The target is uroporphyrin-III C-methyltransferase: MSMITIKRVYSDPEDADGFRVLVDRIWPRGMSKENAKLDLWMKDVAPSNELRKWFSHDPDKWDEFKTRYLKELEDKKELITHLKSLEYTNKTLTLIYSARDEKHNNAVVLRELLNKTLGD

The starting binder is an antibody Fv: VH: QVQLVQSGAEVKKPGSSVKVSCKASGGIFSDYAIHWVRQAPGQGLEWMGGILIFIDKADYNQRFKGRVTITADESTSTAYMELSSLRSEDTAVYYCARMPLSSYHVGAFDYWGQGTLVTVSS VL: DIVMTQTPLSLSVTPGQPASISCRSSQSLLVNLGLLPLHWYLQKPGQSPQLLIYFISKRFSGVPDRFSGSGSGTDFTLKISRVEAEDVGVYYCMQSFQKPYTFGQGTKLEIK

Structure prediction before any mutation:
């Protein structure tokens, strides 16, 4: 029984988080490596700089952001496969993100993709 | 271009330790993992362990049961593998290899060092 | 541990003829993406291993297109469409699905 969760990097790390992967392209402001407690920084799985800047966490752009990000991820299947391997190996994979909007961010899209890949 | 250069061959006595270095050039050292693979004379390849450079986190093949220690020094772009309590069976060529963490060939060993022969004899 | 089993262990091929090397894993490497972390290396005589194929079928930079890979589940194949003298060496498959990472025993390719 493996699972994928998401958690904001500024929330307290917990043992239950399992394997913790930062999926942002840019390192979180004000966060040290020591305090982040990350197991991996996979910056190339993050949205392109162009897409991130265009989205700017605008909820009105959410549906189009999901579509465009999923299209970017079609070219990154090796990274997606690696994340699934980490989930199976570690029982829990936690996708770490820095955005304030907990509902409209790249980790939400990535978790949805990874769950479909497992169960579909 | 990417290059991994290892320290020279060593002759050791049983019960001693050896520490092999692997200096990386080309690319950003902290973007990768460095893994260690050994090959006994006339034999195949055996994964020993590896280190994620950015977070300084090592993981080991349990077959070595605490005899192996893998470290890295970001300031010199050098990884190290130390094998203790050497036995004659540890005679092998020891390779370091680079594993990308965020590219198309994530999980593969894309570039290898030249190998370091360690001979354990009484 | 996932055991990787290669066949044949030794192969002697006339120049210009095809070669095929099999690798079988003791458990499935399948993830529902169609990409599996199964890689092939060549170790030429007196040299370090070098990456040929990653994720079953993708050729690494500089690898000639006479090399191809295929497979799924537990069964994987490396093919050389026309063997050349420079292809001599030992071929290894490796899985990076889970630790410990494991290699096949190797397949020695020689020219007859």
């Amino acid at each position: 029984m493996s699972m994928i969760t998401i958690k904001r990097v500024y929330s307290d790390p917990e043992d239950a988080d399992g394997f913790r992967v930062l999926v942002d392209r840019i390192w979180p402001r004000g966060m040290s490596k020591e305090n982040a407690k990350l197991d991996l920084w996979m910056k190339d799985v993050a949205p392109s700089n162009e897409l991130r800047k265009w989205f700017s966490h605008d909820p009105d752009k959410w549906d189009e952001f999901k579509t465009r990000y999923l299209k970017e991820l079609e070219d990154k299947k090796e990274l997606i496969t690696h994340l699934k391997s980490l989930e199976y190996t570690n029982k829990t994979l936690t996708l770490i993100y820095s955005a304030r909007d907990e509902k409209h961010n790249n980790a939400v899209v990535l978790r949805e993709l990874l769950n479909k890949t497992l169960g579909d | 271009q990417v290059q991994l250069v290892q320290s020279g061959a060593e002759v050791k006595k049983p019960g001693s330790s050896v520490k092999v270095s692997c200096k990386a050039s080309g690319g950003i050292f902290s973007d990768y993992a460095i893994h260690w693979v050994r090959q006994a004379p006339g034999q195949g390849l055996e994964w020993m362990g590896g280190i994620l450079i950015f977070i300084d986190k090592a993981d080991y093949n349990q077959r070595f049961k605490g005899r192996v220690t893998i470290t890295a020094d970001e300031s010199t772009s050098t990884a190290y593998m130390e094998l203790s309590s050497l036995r004659s069976e540890d005679t092998a060529v020891y390779y370091c290899a680079r594993m990308p963490l965020s590219s198309y060939h994530v999980g593969a060993f894309d570039y290898w060092g030249q190998g370091t022969l360690v001979t354990v004899s009484s | 541990d996932i055991v990787m089993t290669q066949t044949p262990l030794s192969l002697s091929v006339t120049p210009g003829q095809p070669a095929s090397i099999s690798c079988r894993s003791s458990q499935s490497l399948l993830v529902n993406l169609g990409l599996l972390p199964l890689h092939w290396y060549l170790q030429k005589p007196g040299q370090s291993p070098q990456l040929l194929i990653y994720f079953i079928s993708k050729r690494f930079s500089g690898v000639p297109d006479r090399f191809s890979g295929s497979g799924s589940g537990t069964d994987f194949t490396l093919k050389i469409s026309r063997v050349e003298a420079e292809d001599v060496g030992v071929y290894y498959c490796m899985q990076s699905f889970q630790k410990p990472y494991t290699f096949g025993q190797g397949t020695k390719l020689e020219i007859k």

Numbering is sequential along each chain, following no antibody scheme. Nothing here has been made or tested; structures and outcomes alike are computed.

The site spans loops and helices. The heavy chain meets target Trp27, Lys33 and Leu38 through Asp44. Both chains meet the target helix running from Lys77 to Thr89, and light CDR-L1 reaches the target's C-terminal tail. The starting design is the first running best.

## Mutant 1

What does heavy Ser103 to Arg do?

Prediction: It comes out about level and is not kept. This CDR-H3 serine only grazes target Leu79. Arginine also brushes target Asp44 and Glu78, but forms no salt bridge.

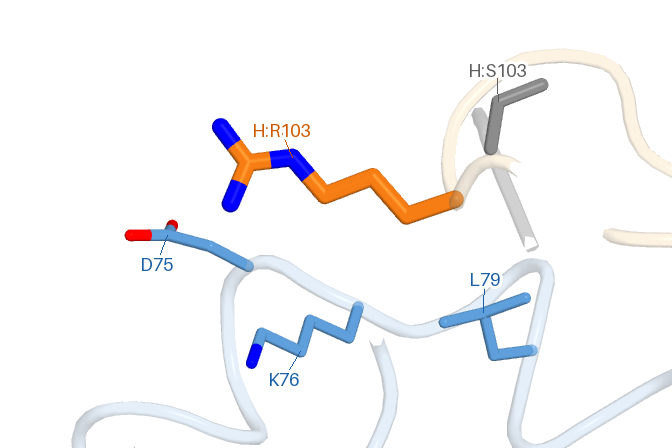
Heavy Ser103 (gray) to Arg (orange), with target Asp75, Lys76 and Leu79 in blue. These views use one predicted model apiece and draw its polar contacts as dashes; a bond that most other predictions lack is treated as absent in the text.

## Mutant 2

What about heavy Phe54 to Gly with heavy Val106 to Leu?

Prediction: The pair roughly ties the running best, which stays. In CDR-H2, glycine keeps a backbone hydrogen bond to target Lys33 but loses the ring's packing against target Trp27, Lys33 and Trp41. In CDR-H3, leucine keeps target His82 but leaves Glu78 and Leu79. The pose shifts, and heavy Ile55 picks up target Trp27 and Leu40, perhaps compensating.

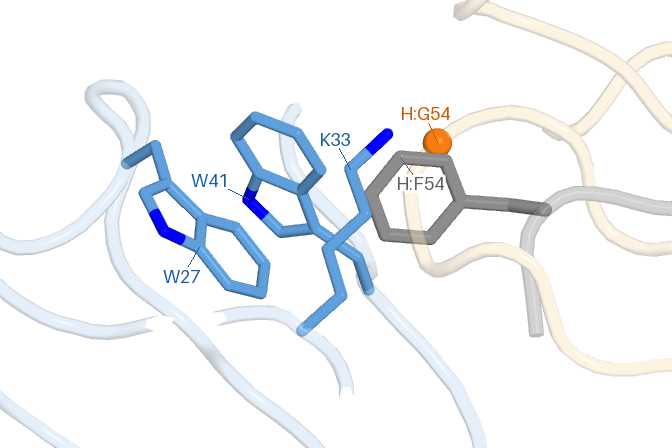
Heavy Phe54 to Gly, with target Trp27, Lys33 and Trp41.

## Mutant 3

How do heavy Val106 to Ser and light Leu33 to Gln fare?

Prediction: They come out far behind. The valine lies against target Glu78, Leu79 and His82, and the CDR-L1 leucine against target Ile80. Polar replacements may spoil this packing, but the mutant cannot be placed reliably, so its contacts are unknown.

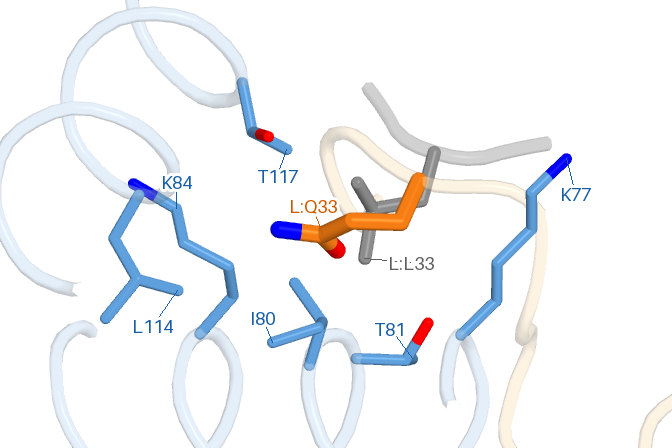
Light Leu33 to Gln, overlaid on the earlier pose, with target Lys77, Ile80 and Thr117.

## Mutant 4

What follows from light Leu36 to Ala?

Prediction: It comes out far ahead and becomes the running best. This CDR-L1 leucine has no lasting target contact, and alanine only skims target Thr81. Nearby, light Asn32 gains a hydrogen bond to target Thr81 and light Leu30 reaches target Gly119, while light Leu33 leaves target Ile80 and light Lys58 leaves target Glu78. The smaller side chain may let the loop settle differently.

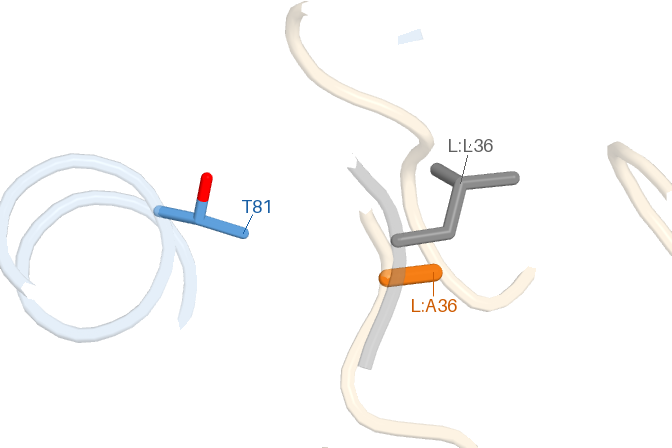
Light Leu36 to Ala, with target Thr81.

## Mutant 5

What does light Leu30 to Pro change?

Prediction: The outcome is about even, so leucine stays. It rests against target Lys84, Tyr88 and Gly119, whereas proline just brushes target Asp120. The contacts do not explain why this costs so little.

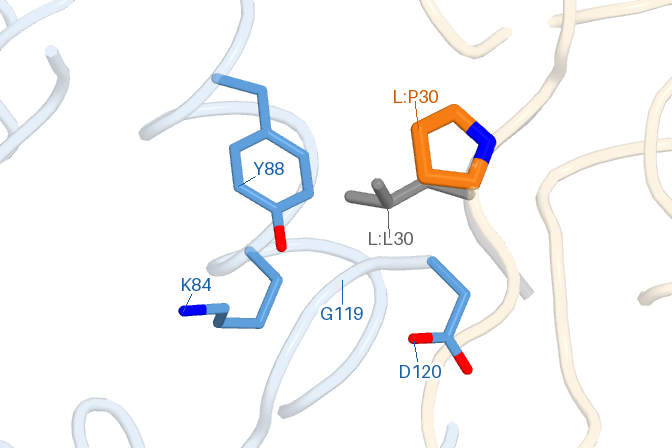
Light Leu30 to Pro, with target Lys84, Tyr88, Gly119 and Asp120.

## Mutant 6

How does light Phe97 to Leu compare?

Prediction: It falls behind the running best. The CDR-L3 ring covers target Ser85, Tyr88 and Thr89; leucine retains only Ser85, and light Gln98 also loses target Thr89. A broad aromatic face probably spans this end of the helix better.

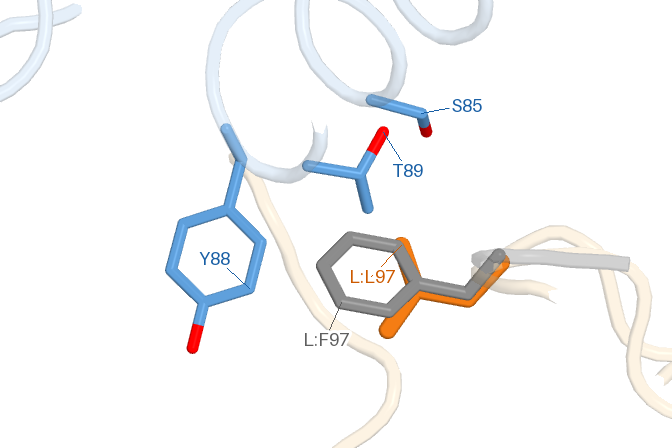
Light Phe97 to Leu, with target Ser85, Tyr88 and Thr89.

## Mutant 7

What about light Asn32 to Val?

Prediction: Valine comes out ahead and is carried forward. Asparagine touches and hydrogen-bonds to target Thr81. Valine keeps that contact, hydrogen-bonds through its backbone and adds target Lys84, while light Leu33 gains target Ile80 and Thr117. A compact nonpolar group may suit threonine's methyl and lysine's hydrocarbon stem.

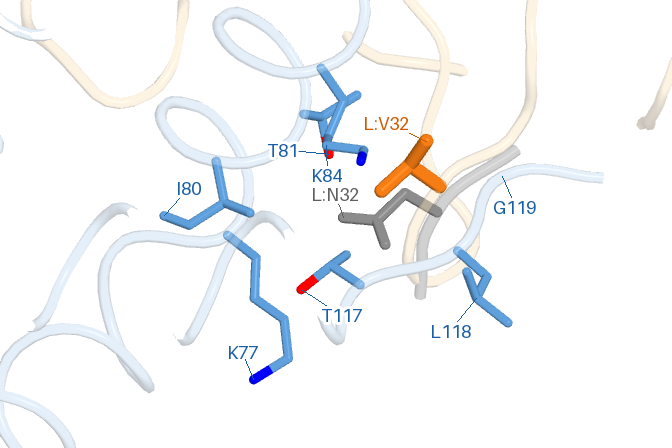
Light Asn32 to Val, with target Ile80, Thr81, Lys84 and Thr117.

## Mutant 8

What happens with heavy Val106 to Leu and light Val32 to Tyr?

Prediction: The pair comes out behind. Leucine adds target Met42 to Leu79 and His82, and tyrosine adds target Ile80 to Thr81 and Lys84. However, heavy Ser102 loses its hydrogen bonds to the backbone of target Lys43 and Asp44. Extra bulk may displace CDR-H3, though neither mutation is isolated.

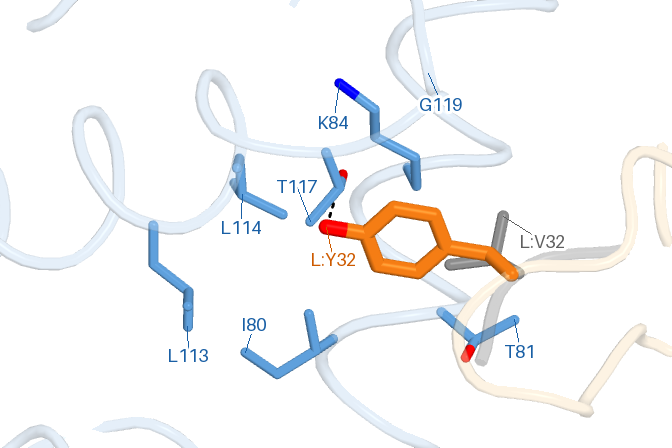
Light Val32 to Tyr, with target Ile80, Thr81 and Lys84.

## Mutant 9

Where do heavy Lys57 to Arg and light Leu35 to Glu land?

Prediction: Far behind the running best. Arginine preserves the CDR-H2 salt bridge to target Asp39. The CDR-L1 leucine lies along target Lys77, Glu78 and Thr81; glutamate holds only Thr81 and puts negative charge beside Glu78. Repulsion is the likely cause, although the mutations come together.

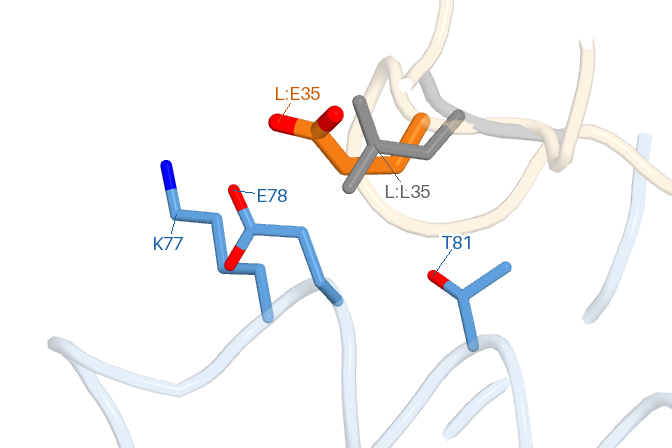
Light Leu35 to Glu, with target Lys77, Glu78 and Thr81.

## Mutant 10

What do light Leu30 to Asn and light Val32 to Glu do?

Prediction: Together they come out behind. Asparagine gives up leucine's contacts with target Lys84, Tyr88 and Gly119. Glutamate trades target Thr81 for a salt bridge to Lys84 and hydrogen bonds to the tail's backbone, while light Val31 loses its backbone bond to target Asp120. The new polar contacts apparently fail to repay these losses.

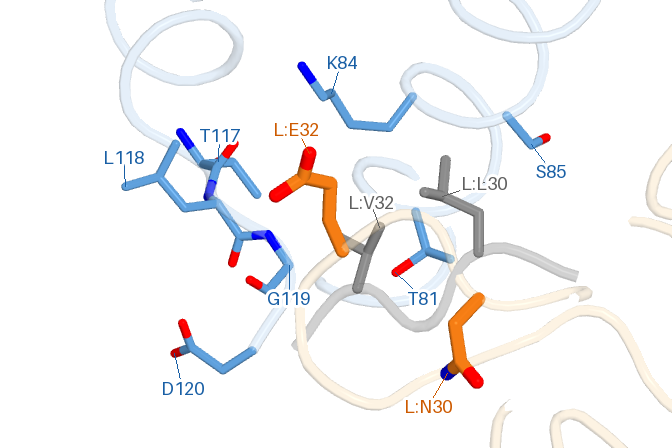
Light Leu30 to Asn and Val32 to Glu, with target Thr81, Lys84, Leu118 and Gly119.

## Mutant 11

How does heavy Val106 to Ser fare alone?

Prediction: Serine comes out behind. Valine sits against target Leu79 and His82, which serine scarcely reaches, and heavy Ser102 loses its hydrogen bond to target Lys43. This spot seems to favor nonpolar packing.

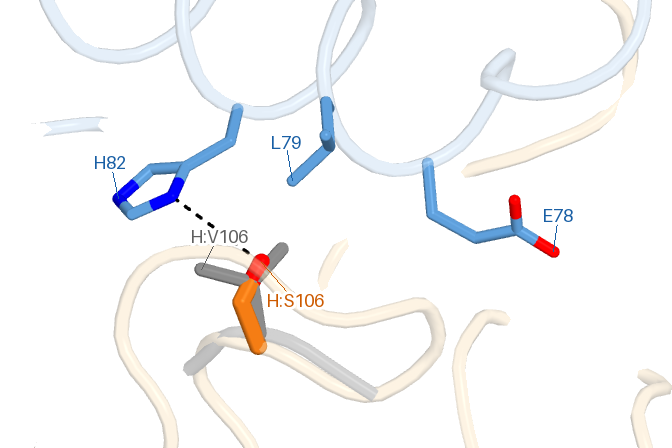
Heavy Val106 to Ser, with target Glu78, Leu79 and His82.

## Mutant 12

How does light Leu33 to Gln fare alone?

Prediction: It runs about level, and leucine stays. Leucine contacts target Lys77, Ile80 and Thr117, while glutamine merely grazes Lys77, so that packing appears dispensable. This suggests the serine matters more in mutant 3, though the background there differs.

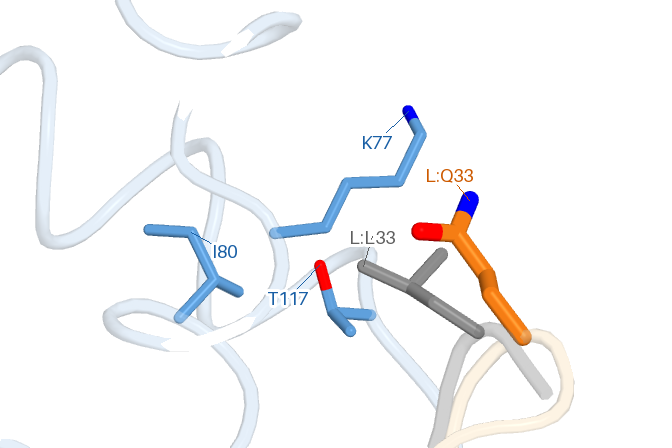
Light Leu33 to Gln, with target Lys77, Ile80 and Thr117.

## Mutant 13

What about heavy Ile55 to Leu with heavy Tyr104 to Ala?

Prediction: The pair comes out ahead, becoming the running best. In CDR-H2, leucine keeps target Leu38 and Leu40 and exchanges Asp39 for Trp27, plausibly a better nonpolar match. In CDR-H3, alanine still touches target Glu78, which regains its salt bridge with light Lys58, perhaps because removing the ring makes room. Either mutation could be responsible.

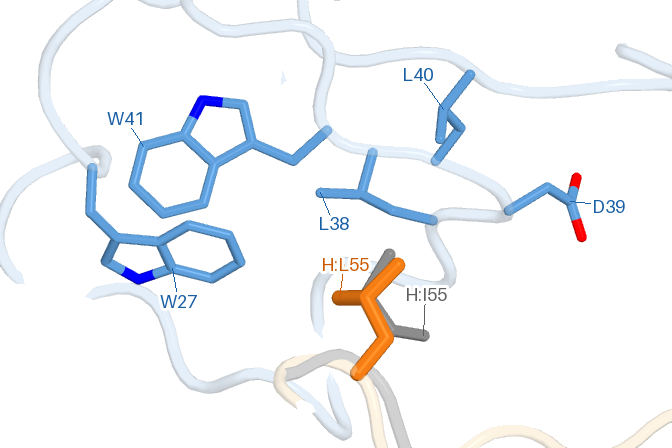
Heavy Ile55 to Leu, with target Trp27, Leu38, Asp39 and Leu40.

## Mutant 14

What follows from heavy Phe54 to Tyr and light Phe97 to Tyr?

Prediction: A near tie leaves the running best unchanged. Heavy Tyr54 preserves the contacts with target Trp27, Lys33 and Trp41. Light Tyr97 keeps target Ser85 and Thr89 but loses Tyr88. The added hydroxyls find no evident partner.

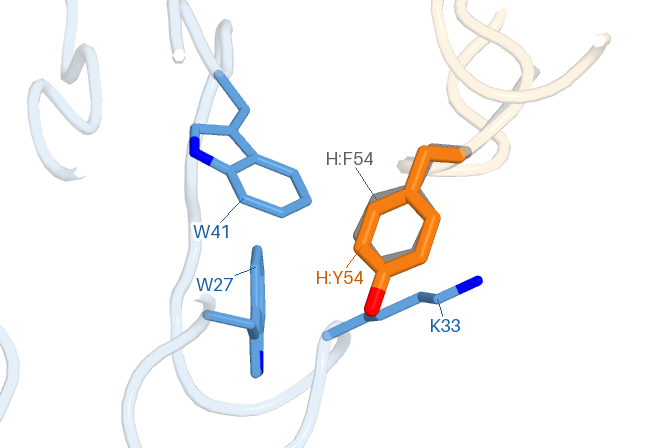
Heavy Phe54 to Tyr, with target Trp27, Lys33 and Trp41.

## What the predictions favor

The overall best is mutant 13, carrying light Leu36 to Ala, light Asn32 to Val, heavy Ile55 to Leu and heavy Tyr104 to Ala. It comes out far ahead of the start in the prediction, with a confidently modelled interface.

Its sequence is: VH: QVQLVQSGAEVKKPGSSVKVSCKASGGIFSDYAIHWVRQAPGQGLEWMGGILIFLDKADYNQRFKGRVTITADESTSTAYMELSSLRSEDTAVYYCARMPLSSAHVGAFDYWGQGTLVTVSS VL: DIVMTQTPLSLSVTPGQPASISCRSSQSLLVVLGLAPLHWYLQKPGQSPQLLIYFISKRFSGVPDRFSGSGSGTDFTLKISRVEAEDVGVYYCMQSFQKPYTFGQGTKLEIK

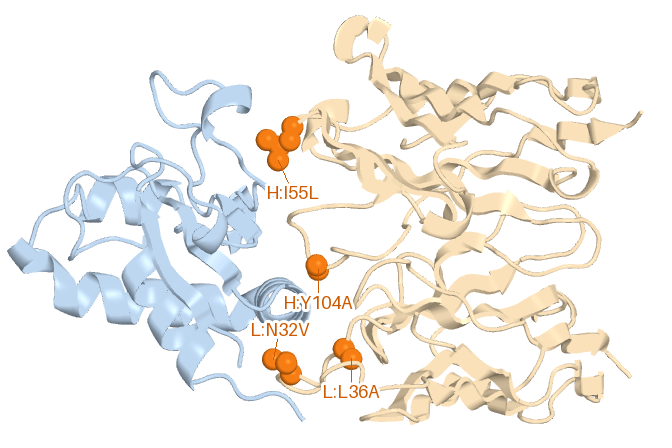
The final complex, with the target pale blue, the binder pale orange and mutated side chains as orange spheres.

Along the target helix, the predictions favor compact nonpolar residues at light 32 and heavy 106, an aromatic ring at light 97, leucine at light 35 and a small residue at light 36. Near target Glu78, the favored design pairs heavy Ala104 with a salt bridge from light Lys58.

Against the target loops, it keeps nonpolar residues at heavy 54, 55 and 101, although the ring at 54 may be dispensable. Heavy Asp31, Lys57 and Glu74 supply complementary charges, and heavy Ser102 hydrogen-bonds to the target backbone.

The predictions disfavor serine at heavy 106 and leucine at light 97. On the weaker evidence of paired mutations, they also discourage glutamate at light 35 or 32, and enlarging light 32 and heavy 106 together.